Researcher: A binder for this site on the type III secretion regulator TyeA, from Gammaproteobacteria, has to cover greasy helical surfaces while accommodating the charged side chains among them.

The target sequence is: MAYGPSELTGAVIALLEKRWVGVAEVQALLEPLPLADVARQIHFFRELKRLYRLLPVEVFGDDEQRQNLLNACQMALDLAIEREEEQQHGLG

The starting nanobody is: QWQLVESGGGLVQAGGSLRLSCTASGFTSDFIVTGWYRQTAGNEREWVAFIDGSGRTVYADSVKGRFTISRDNAKNTVYLQMNSLKPEDTAVYYCATAVVEGFSPYLYWGQGTPVTVSS

Here is the predicted structure of the unmutated complex.
């Protein structure tokens, strides 16, 4: 099932509720997004990291959990950037 | 276009109550989190309480037991019920809402509503 904006909001809320989140969990929640829109994925993860830095730590429970989410978002962002570079260089 | 409008501020005696409202317009999706913050002159904004889209709430220690955050989805409104008010609660109160629009998360702020608690 492809995600629309409301499903994406639900996925972000679900990430905030998890005790531990890895890159696999982030990618699984966002996998239904159109794969042809890698630039949108890059933008989304950049802006999500920015949002997480602005919110009070209590939204996450503690700073360790906030850092866990920031790290997972960074890993997902790095993978999306790598894929965009492959598309631009015709390697994929 | 997203707009947040706070209301319900005013002058109240210590021990009294006020209910603040944060009404959102111009959006069609649910929010990630909405929080209330307050600011006194010459100081940084401090968070007071938040409610997320699942209904989870958290409060700053200074207001726990006295303030309650809640939402009414039919009116696109988040409330802050402030009971047992103290002069130390005097501040301009702001709401801020994190949302996803399109495929981008954003944080929006209201204009603020002043609250004065007299002794």
């Amino acid at each position: 099932m492809a995600y629309g904006p409301s499903e994406l909001t639900g996925a972000v809320i679900a990430l905030l509720e998890k005790r531990w989140v890895g890159v696999a969990e982030v990618q699984a929640l966002l996998e239904p997004l159109p794969l042809a829109d890698v630039a949108r994925q890059i933008h989304f993860f950049r802006e999500l990291k920015r949002l997480y830095r602005l919110l009070p730590v209590e939204v996450f429970g503690d700073d360790e959990q906030r850092q866990n989410l920031l790290n997972a978002c960074q890993m997902a962002l790095d993978l999306a950037i790598e894929r965009e570079e492959e598309q631009q260089h015709g390697l994929g | 276009q997203w707009q947040l409008v706070e209301s319900g501020g005013g002058l109240v005696q210590a021990g009294g109550s006020l209910r603040l409202s944060c009404t959102a317009s111009g959006f069609t999706s649910d929010f990630i989190v909405t929080g209330w913050y307050r600011q006194t002159a010459g100081n940084e904004r401090e968070w007071v309480a938040f409610i997320d889209g699942s209904g989870r709430t958290v409060y700053a220690d200074s207001v726990k037991g006295r303030f309650t955050i809640s939402r009414d989805n039919a009116k696109n409104t988040v409330y802050l019920q402030m009971n047992s008010l103290k002069p130390e609660d005097t501040a301009v109160y702001y709401c801020a809402t994190a949302v996803v629009e399109g495929f981008s998360p954003y944080l929006y702020w209201g204009q603020g509503t002043p609250v004065t608690v007299s002794s």

Modeller: Every verdict on binding here comes from a prediction of the interface, so structures and outcomes alike are computed, not measured. Numbering is sequential along each chain, not an antibody scheme. Each mutant is compared with the parent, the best design so far.

Researcher: In the binder's CDR3, Val100 rests against target Leu8 and Thr9. What does p.Val100Ile do?

Modeller: It scores above the parent and is carried forward. Ile100 contacts target Leu8 and Val12, so its extra carbon probably fills out the fit against this helix.

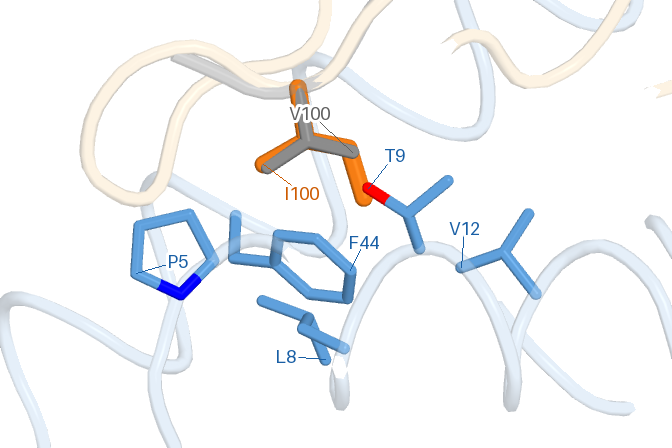
The change p.Val100Ile, with the old side chain gray, the new one orange, and target Leu8, Thr9 and Val12 blue. Here and below, any dashes link polar atoms that lie close in one sampled model; the text follows the consensus of the predictions, so the two can differ.

Researcher: Phe31 in CDR1 grazes target Thr9 and Ile13. How does p.Phe31Met fare?

Modeller: Predicted affinity is lower. Methionine keeps the same faint contacts, which leaves the drop unexplained.

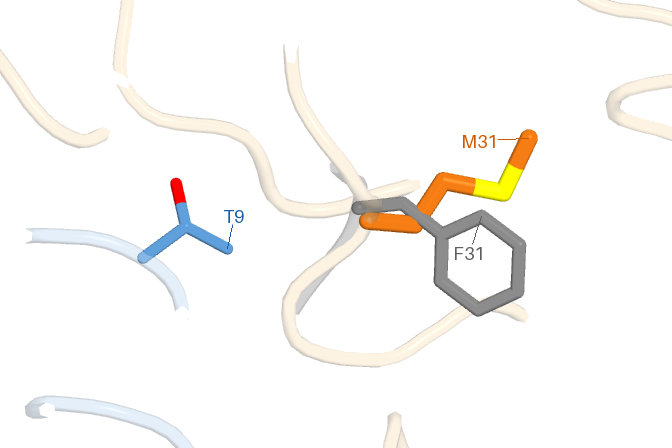
The change p.Phe31Met beside target Thr9.

Researcher: Arg56 in CDR2 forms a salt bridge with target Glu17 and a hydrogen bond to the target's Val59 backbone. What about p.Arg56Phe?

Modeller: Predicted binding is reduced. The ring only brushes Glu17, and losing the polar bonds probably outweighs a new contact between binder Phe50 and target Pro56.

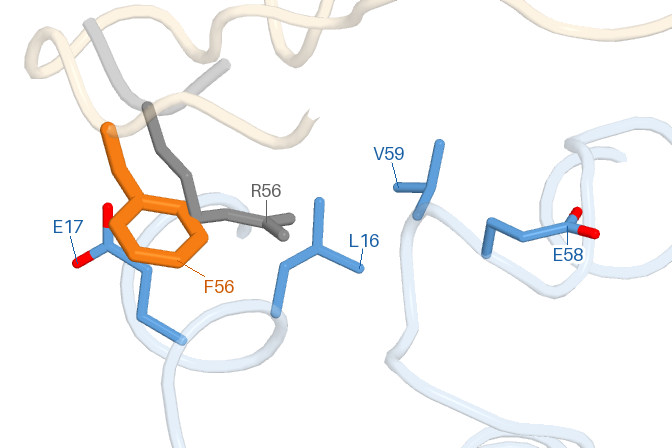
The change p.Arg56Phe near target Glu17 and Val59.

Researcher: And p.Phe103Asp, where the CDR3 ring lies against target Leu8, Leu33 and Arg40?

Modeller: This mutant scores below the parent. Aspartate touches target Leu35 and forms a salt bridge with Arg40, apparently too little to replace the hydrophobic contact.

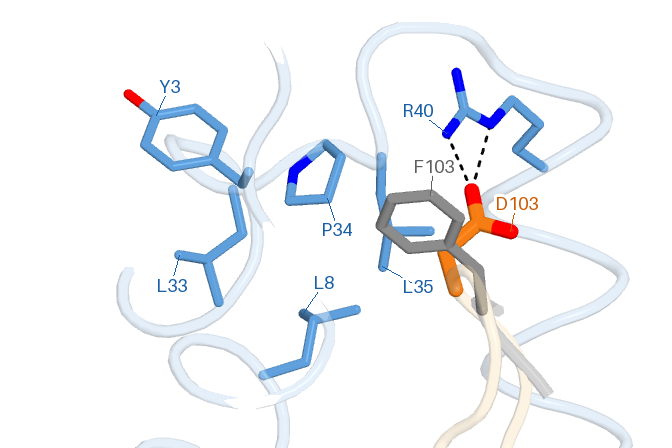
The change p.Phe103Asp among target Leu8, Leu33, Leu35 and Arg40.

Researcher: Phe50 in CDR2 covers target Glu58 and Val59. What follows from p.Phe50Asp?

Modeller: Predicted affinity is far lower. The binder cannot be placed reliably, but exchanging a ring for an acid beside Glu58 plausibly costs packing and adds repulsion.

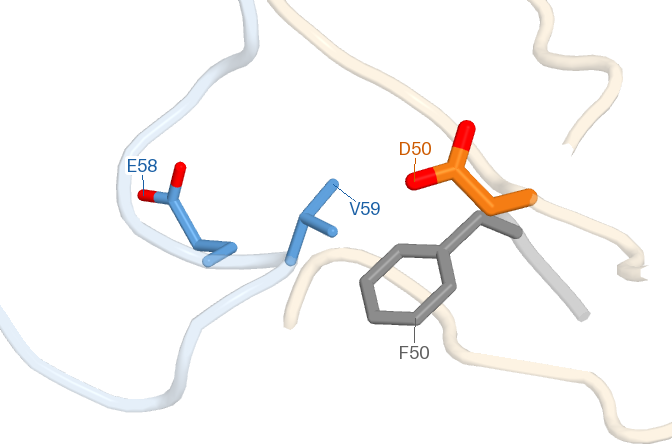
The change p.Phe50Asp with target Glu58 and Val59.

Researcher: Ala98 in CDR3 meets target Leu51. What about p.Ala98Glu?

Modeller: It is expected to hurt badly. Glutamate still meets Leu51, and binder Ile100 gains target Thr9, but binder Val33 loses target Leu55. A larger, charged group probably suits these leucines poorly.

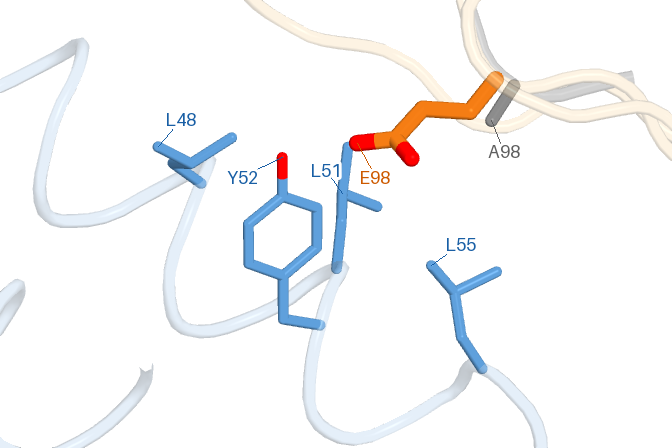
The change p.Ala98Glu near target Leu51 and Leu55.

Researcher: Binder Ile100 sits against target Leu8 and Val12. How does p.Ile100Tyr compare?

Modeller: It scores far below the parent, with no dependable model of the complex. A space that favors isoleucine over valine may still be too tight for tyrosine.

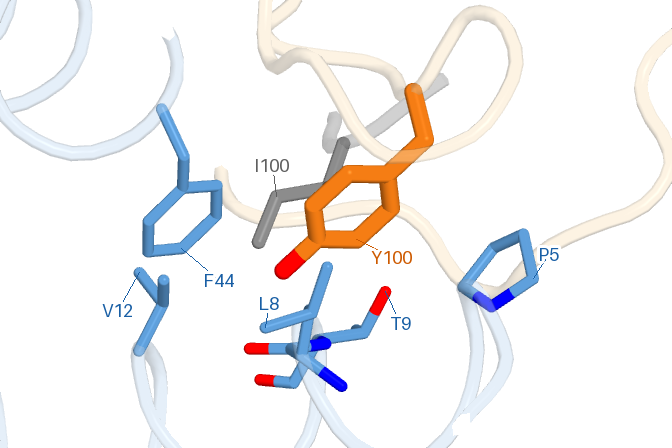
The change p.Ile100Tyr beside target Leu8, Thr9 and Val12.

Researcher: Ser54 in CDR2 hydrogen-bonds to target Glu17. What does p.Ser54Phe do?

Modeller: Predicted binding is essentially unchanged, and serine stays. The ring meets target Gly10 and Ile13, and binder Asp52 also reaches Ile13. These gains may offset losing the hydrogen bond and binder Val33's contact with target Leu55.

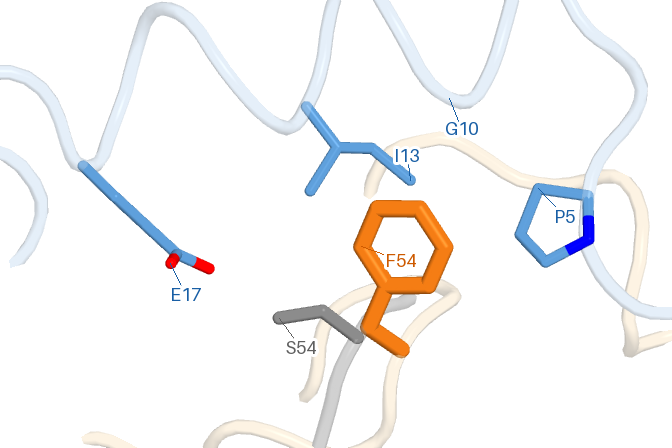
The change p.Ser54Phe with target Gly10, Ile13 and Glu17.

Researcher: Back at binder Phe31, lightly touching target Thr9 and Ile13, what about p.Phe31Trp?

Modeller: Predicted affinity is lower. Tryptophan's contacts stay marginal, while binder Asp30 gains a hydrogen bond to target Ser6 and binder Ile100 reaches Thr9. None of that explains the decline.

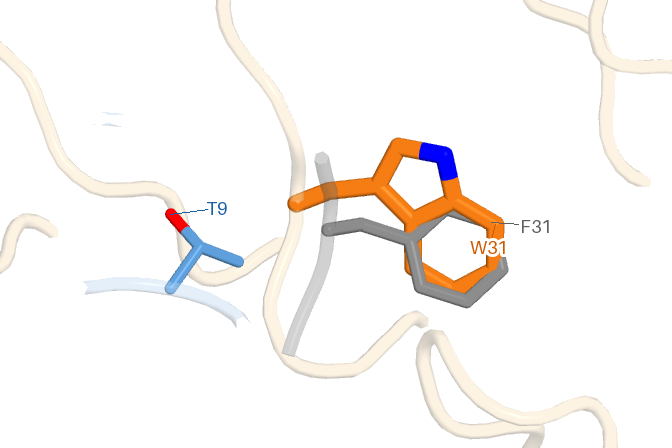
The change p.Phe31Trp beside target Thr9.

Researcher: Pro105 in CDR3 nestles among target Phe44, Glu47, Leu48 and Leu51. And p.Pro105Asn?

Modeller: Predicted binding is sharply reduced. Yet asparagine keeps those neighbors and hydrogen-bonds to the Phe44 and Leu48 backbone, while binder Phe50 gains target Pro56. Proline's rigidity may matter, or burying an amide may cost more than its bonds repay.

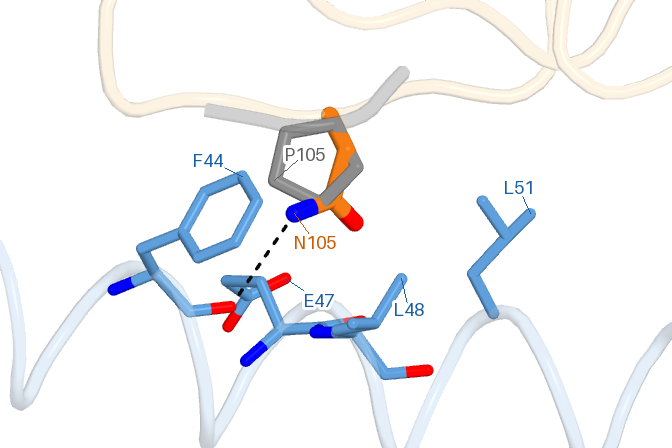
The change p.Pro105Asn among target Phe44, Glu47, Leu48 and Leu51.

Researcher: What does p.Phe103Glu do, replacing the binder ring against target Leu8, Leu33 and Arg40?

Modeller: It is expected to hurt. Glutamate makes a salt bridge with Arg40 but loses both leucines, though binder Ile100 gains target Thr9. As with aspartate, charge pairing seems a poor substitute for nonpolar contact.

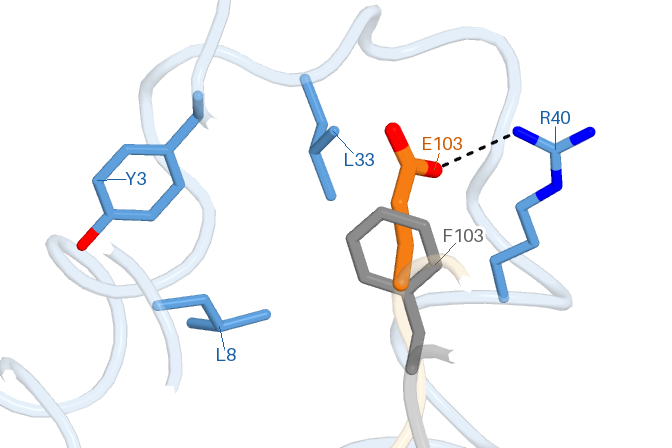
The change p.Phe103Glu near target Leu8, Leu33 and Arg40.

Researcher: The binder's Val58, in CDR2, just reaches the target's Glu58. How does p.Val58Arg fare?

Modeller: Predicted affinity is higher, and this becomes the parent. Arginine only skims target Glu58 and Gly61, while binder Ile100 gains target Pro5 and Thr9. Attraction to the acid may contribute, although no salt bridge appears.

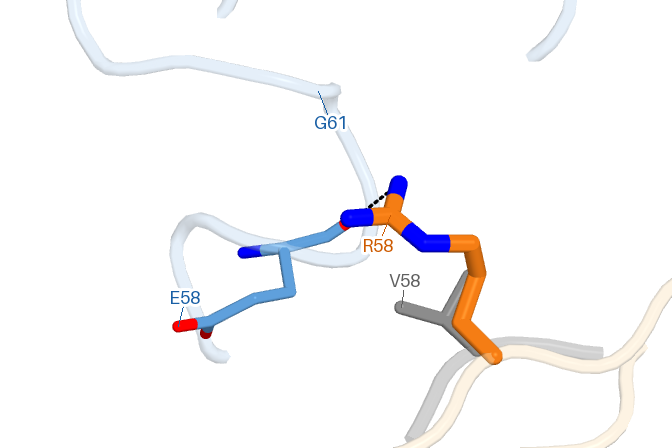
The change p.Val58Arg beside target Glu58 and Gly61.

Researcher: In this parent, binder Arg56 hydrogen-bonds to the backbone of target Val59. What about p.Arg56Ile?

Modeller: The mutant scores below the parent. Isoleucine leans on target Glu17, and binder Ile100 trades target Thr9 for Val12. Like phenylalanine, isoleucine cannot make arginine's polar bonds, which probably accounts for the loss.

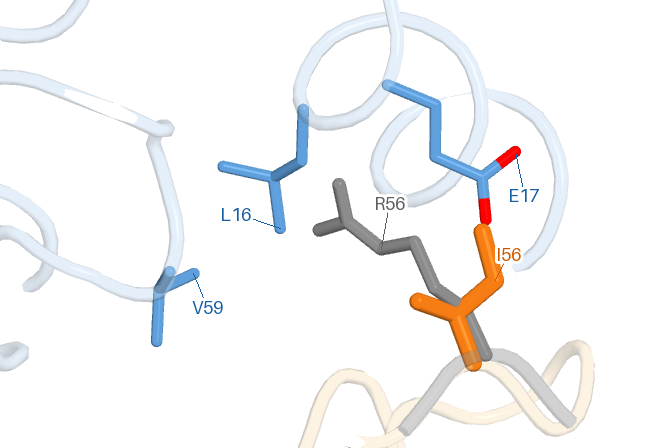
The change p.Arg56Ile with target Leu16, Glu17 and Val59.

Researcher: Asp30 in CDR1 makes only glancing contact with target Thr9. What follows from p.Asp30Tyr?

Modeller: Predicted binding is greatly reduced. Tyrosine meets target Ser6 and binder Phe103 gains target Tyr3, but framework Tyr37 loses target Pro56. The binder may shift, though these contacts hardly explain so large a drop.

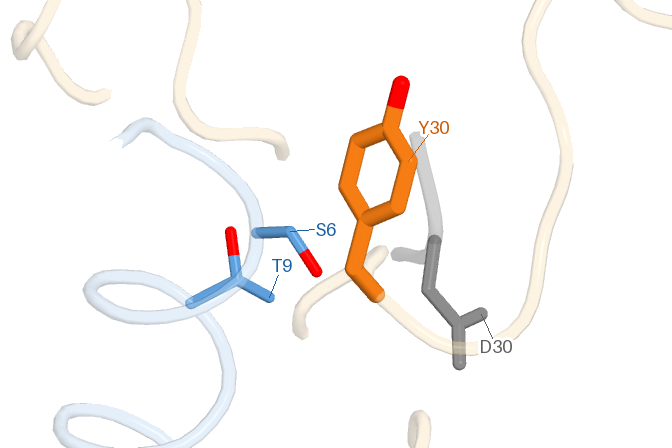
The change p.Asp30Tyr near target Ser6 and Thr9.

Researcher: Asp52 in CDR2 lies close to another acid, target Glu17. What does p.Asp52Lys do?

Modeller: Predicted binding is improved, and the change is kept. Lysine forms a salt bridge with Glu17 and hydrogen-bonds to the backbone of target Leu16 and Val59. Binder Arg56 swaps its Val59 bond for a salt bridge with Glu17, binder Ser54 settles against that acid, and framework Trp47 hydrogen-bonds to target Glu58. Turning repulsion into attraction is the likely cause.

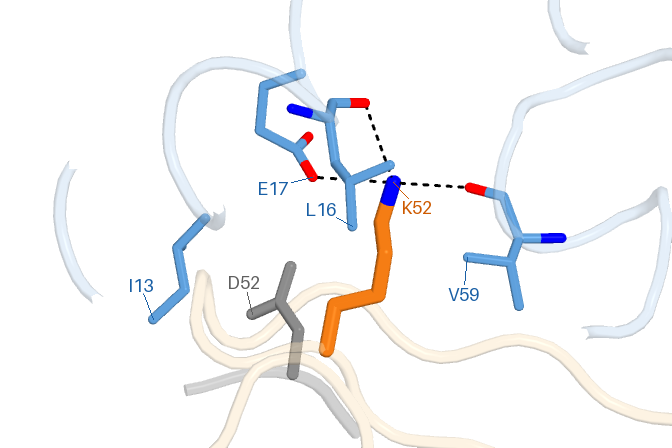
The change p.Asp52Lys among target Leu16, Glu17 and Val59.

Researcher: Gly102 in CDR3 brushes target Pro5. And p.Gly102Asp?

Modeller: It scores about level with the parent, so glycine stays. Aspartate finds no lasting target contact and probably faces solvent.

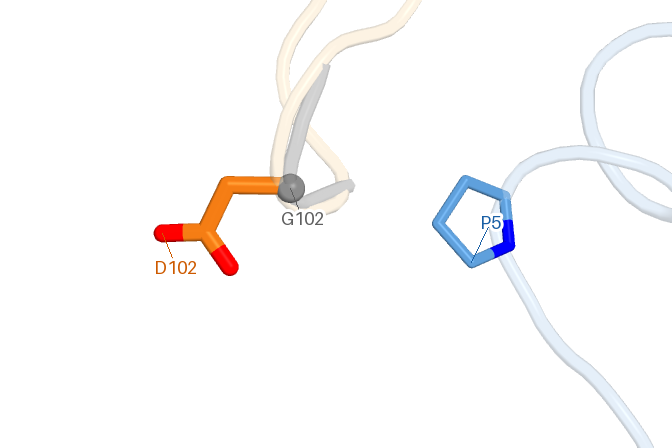
The change p.Gly102Asp beside target Pro5.

Researcher: Binder Phe103 now touches target Gly4, Pro5, Leu8, Leu33 and Arg40. How does p.Phe103Leu compare?

Modeller: Predicted affinity is about the same, and phenylalanine is retained. Leucine keeps only Leu33 and Arg40. Given the results with the acids, hydrophobic character seems more important here than an aromatic ring.

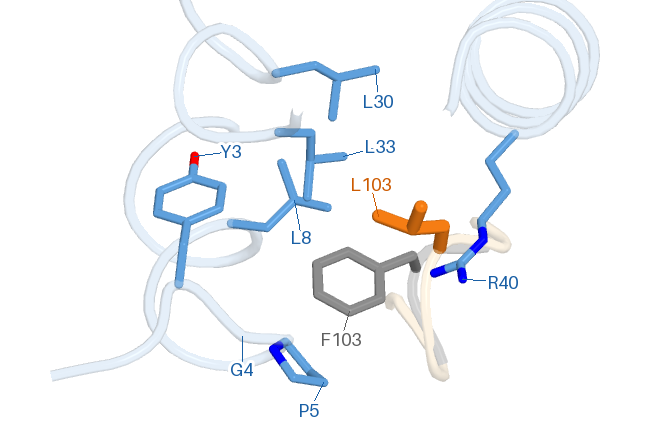
The change p.Phe103Leu with target Pro5, Leu8, Leu33 and Arg40.

Researcher: Which design is best overall?

Modeller: The one combining p.Val100Ile, p.Val58Arg and p.Asp52Lys. It scores far above the start, and its interface is predicted with confidence.

Its sequence is: QWQLVESGGGLVQAGGSLRLSCTASGFTSDFIVTGWYRQTAGNEREWVAFIKGSGRTRYADSVKGRFTISRDNAKNTVYLQMNSLKPEDTAVYYCATAVIEGFSPYLYWGQGTPVTVSS

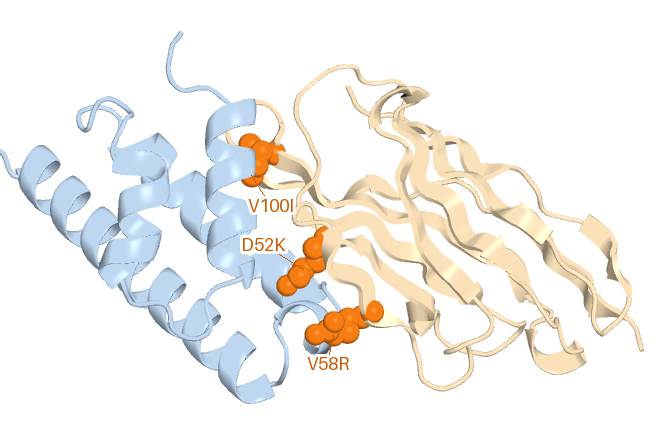
The final complex, with the target pale blue, the binder pale orange and side chains that differ from the start as orange spheres.

Researcher: What does this target want from a binder?

Modeller: The predictions favor well-fitted nonpolar side chains in CDR3: isoleucine at 100 against target Leu8, phenylalanine or leucine at 103 against target Leu33 and Arg40, and Ala98 and Pro105 by target Leu51. Binder Phe50 covers target Glu58 and Val59, with framework Tyr37 and Trp47 against target Pro56.

In CDR2 they favor positive charge, with Lys52 and Arg56 pairing with target Glu17 and Arg58 near target Glu58. Binder positions 54 and 102 tolerate the changes tried, whereas Asp30 and Phe31 are best retained despite their sparse contacts.

They disfavor acids at binder positions 50, 52, 98 and 103, hydrophobic replacements for Arg56, tyrosine at 100 and asparagine at 105.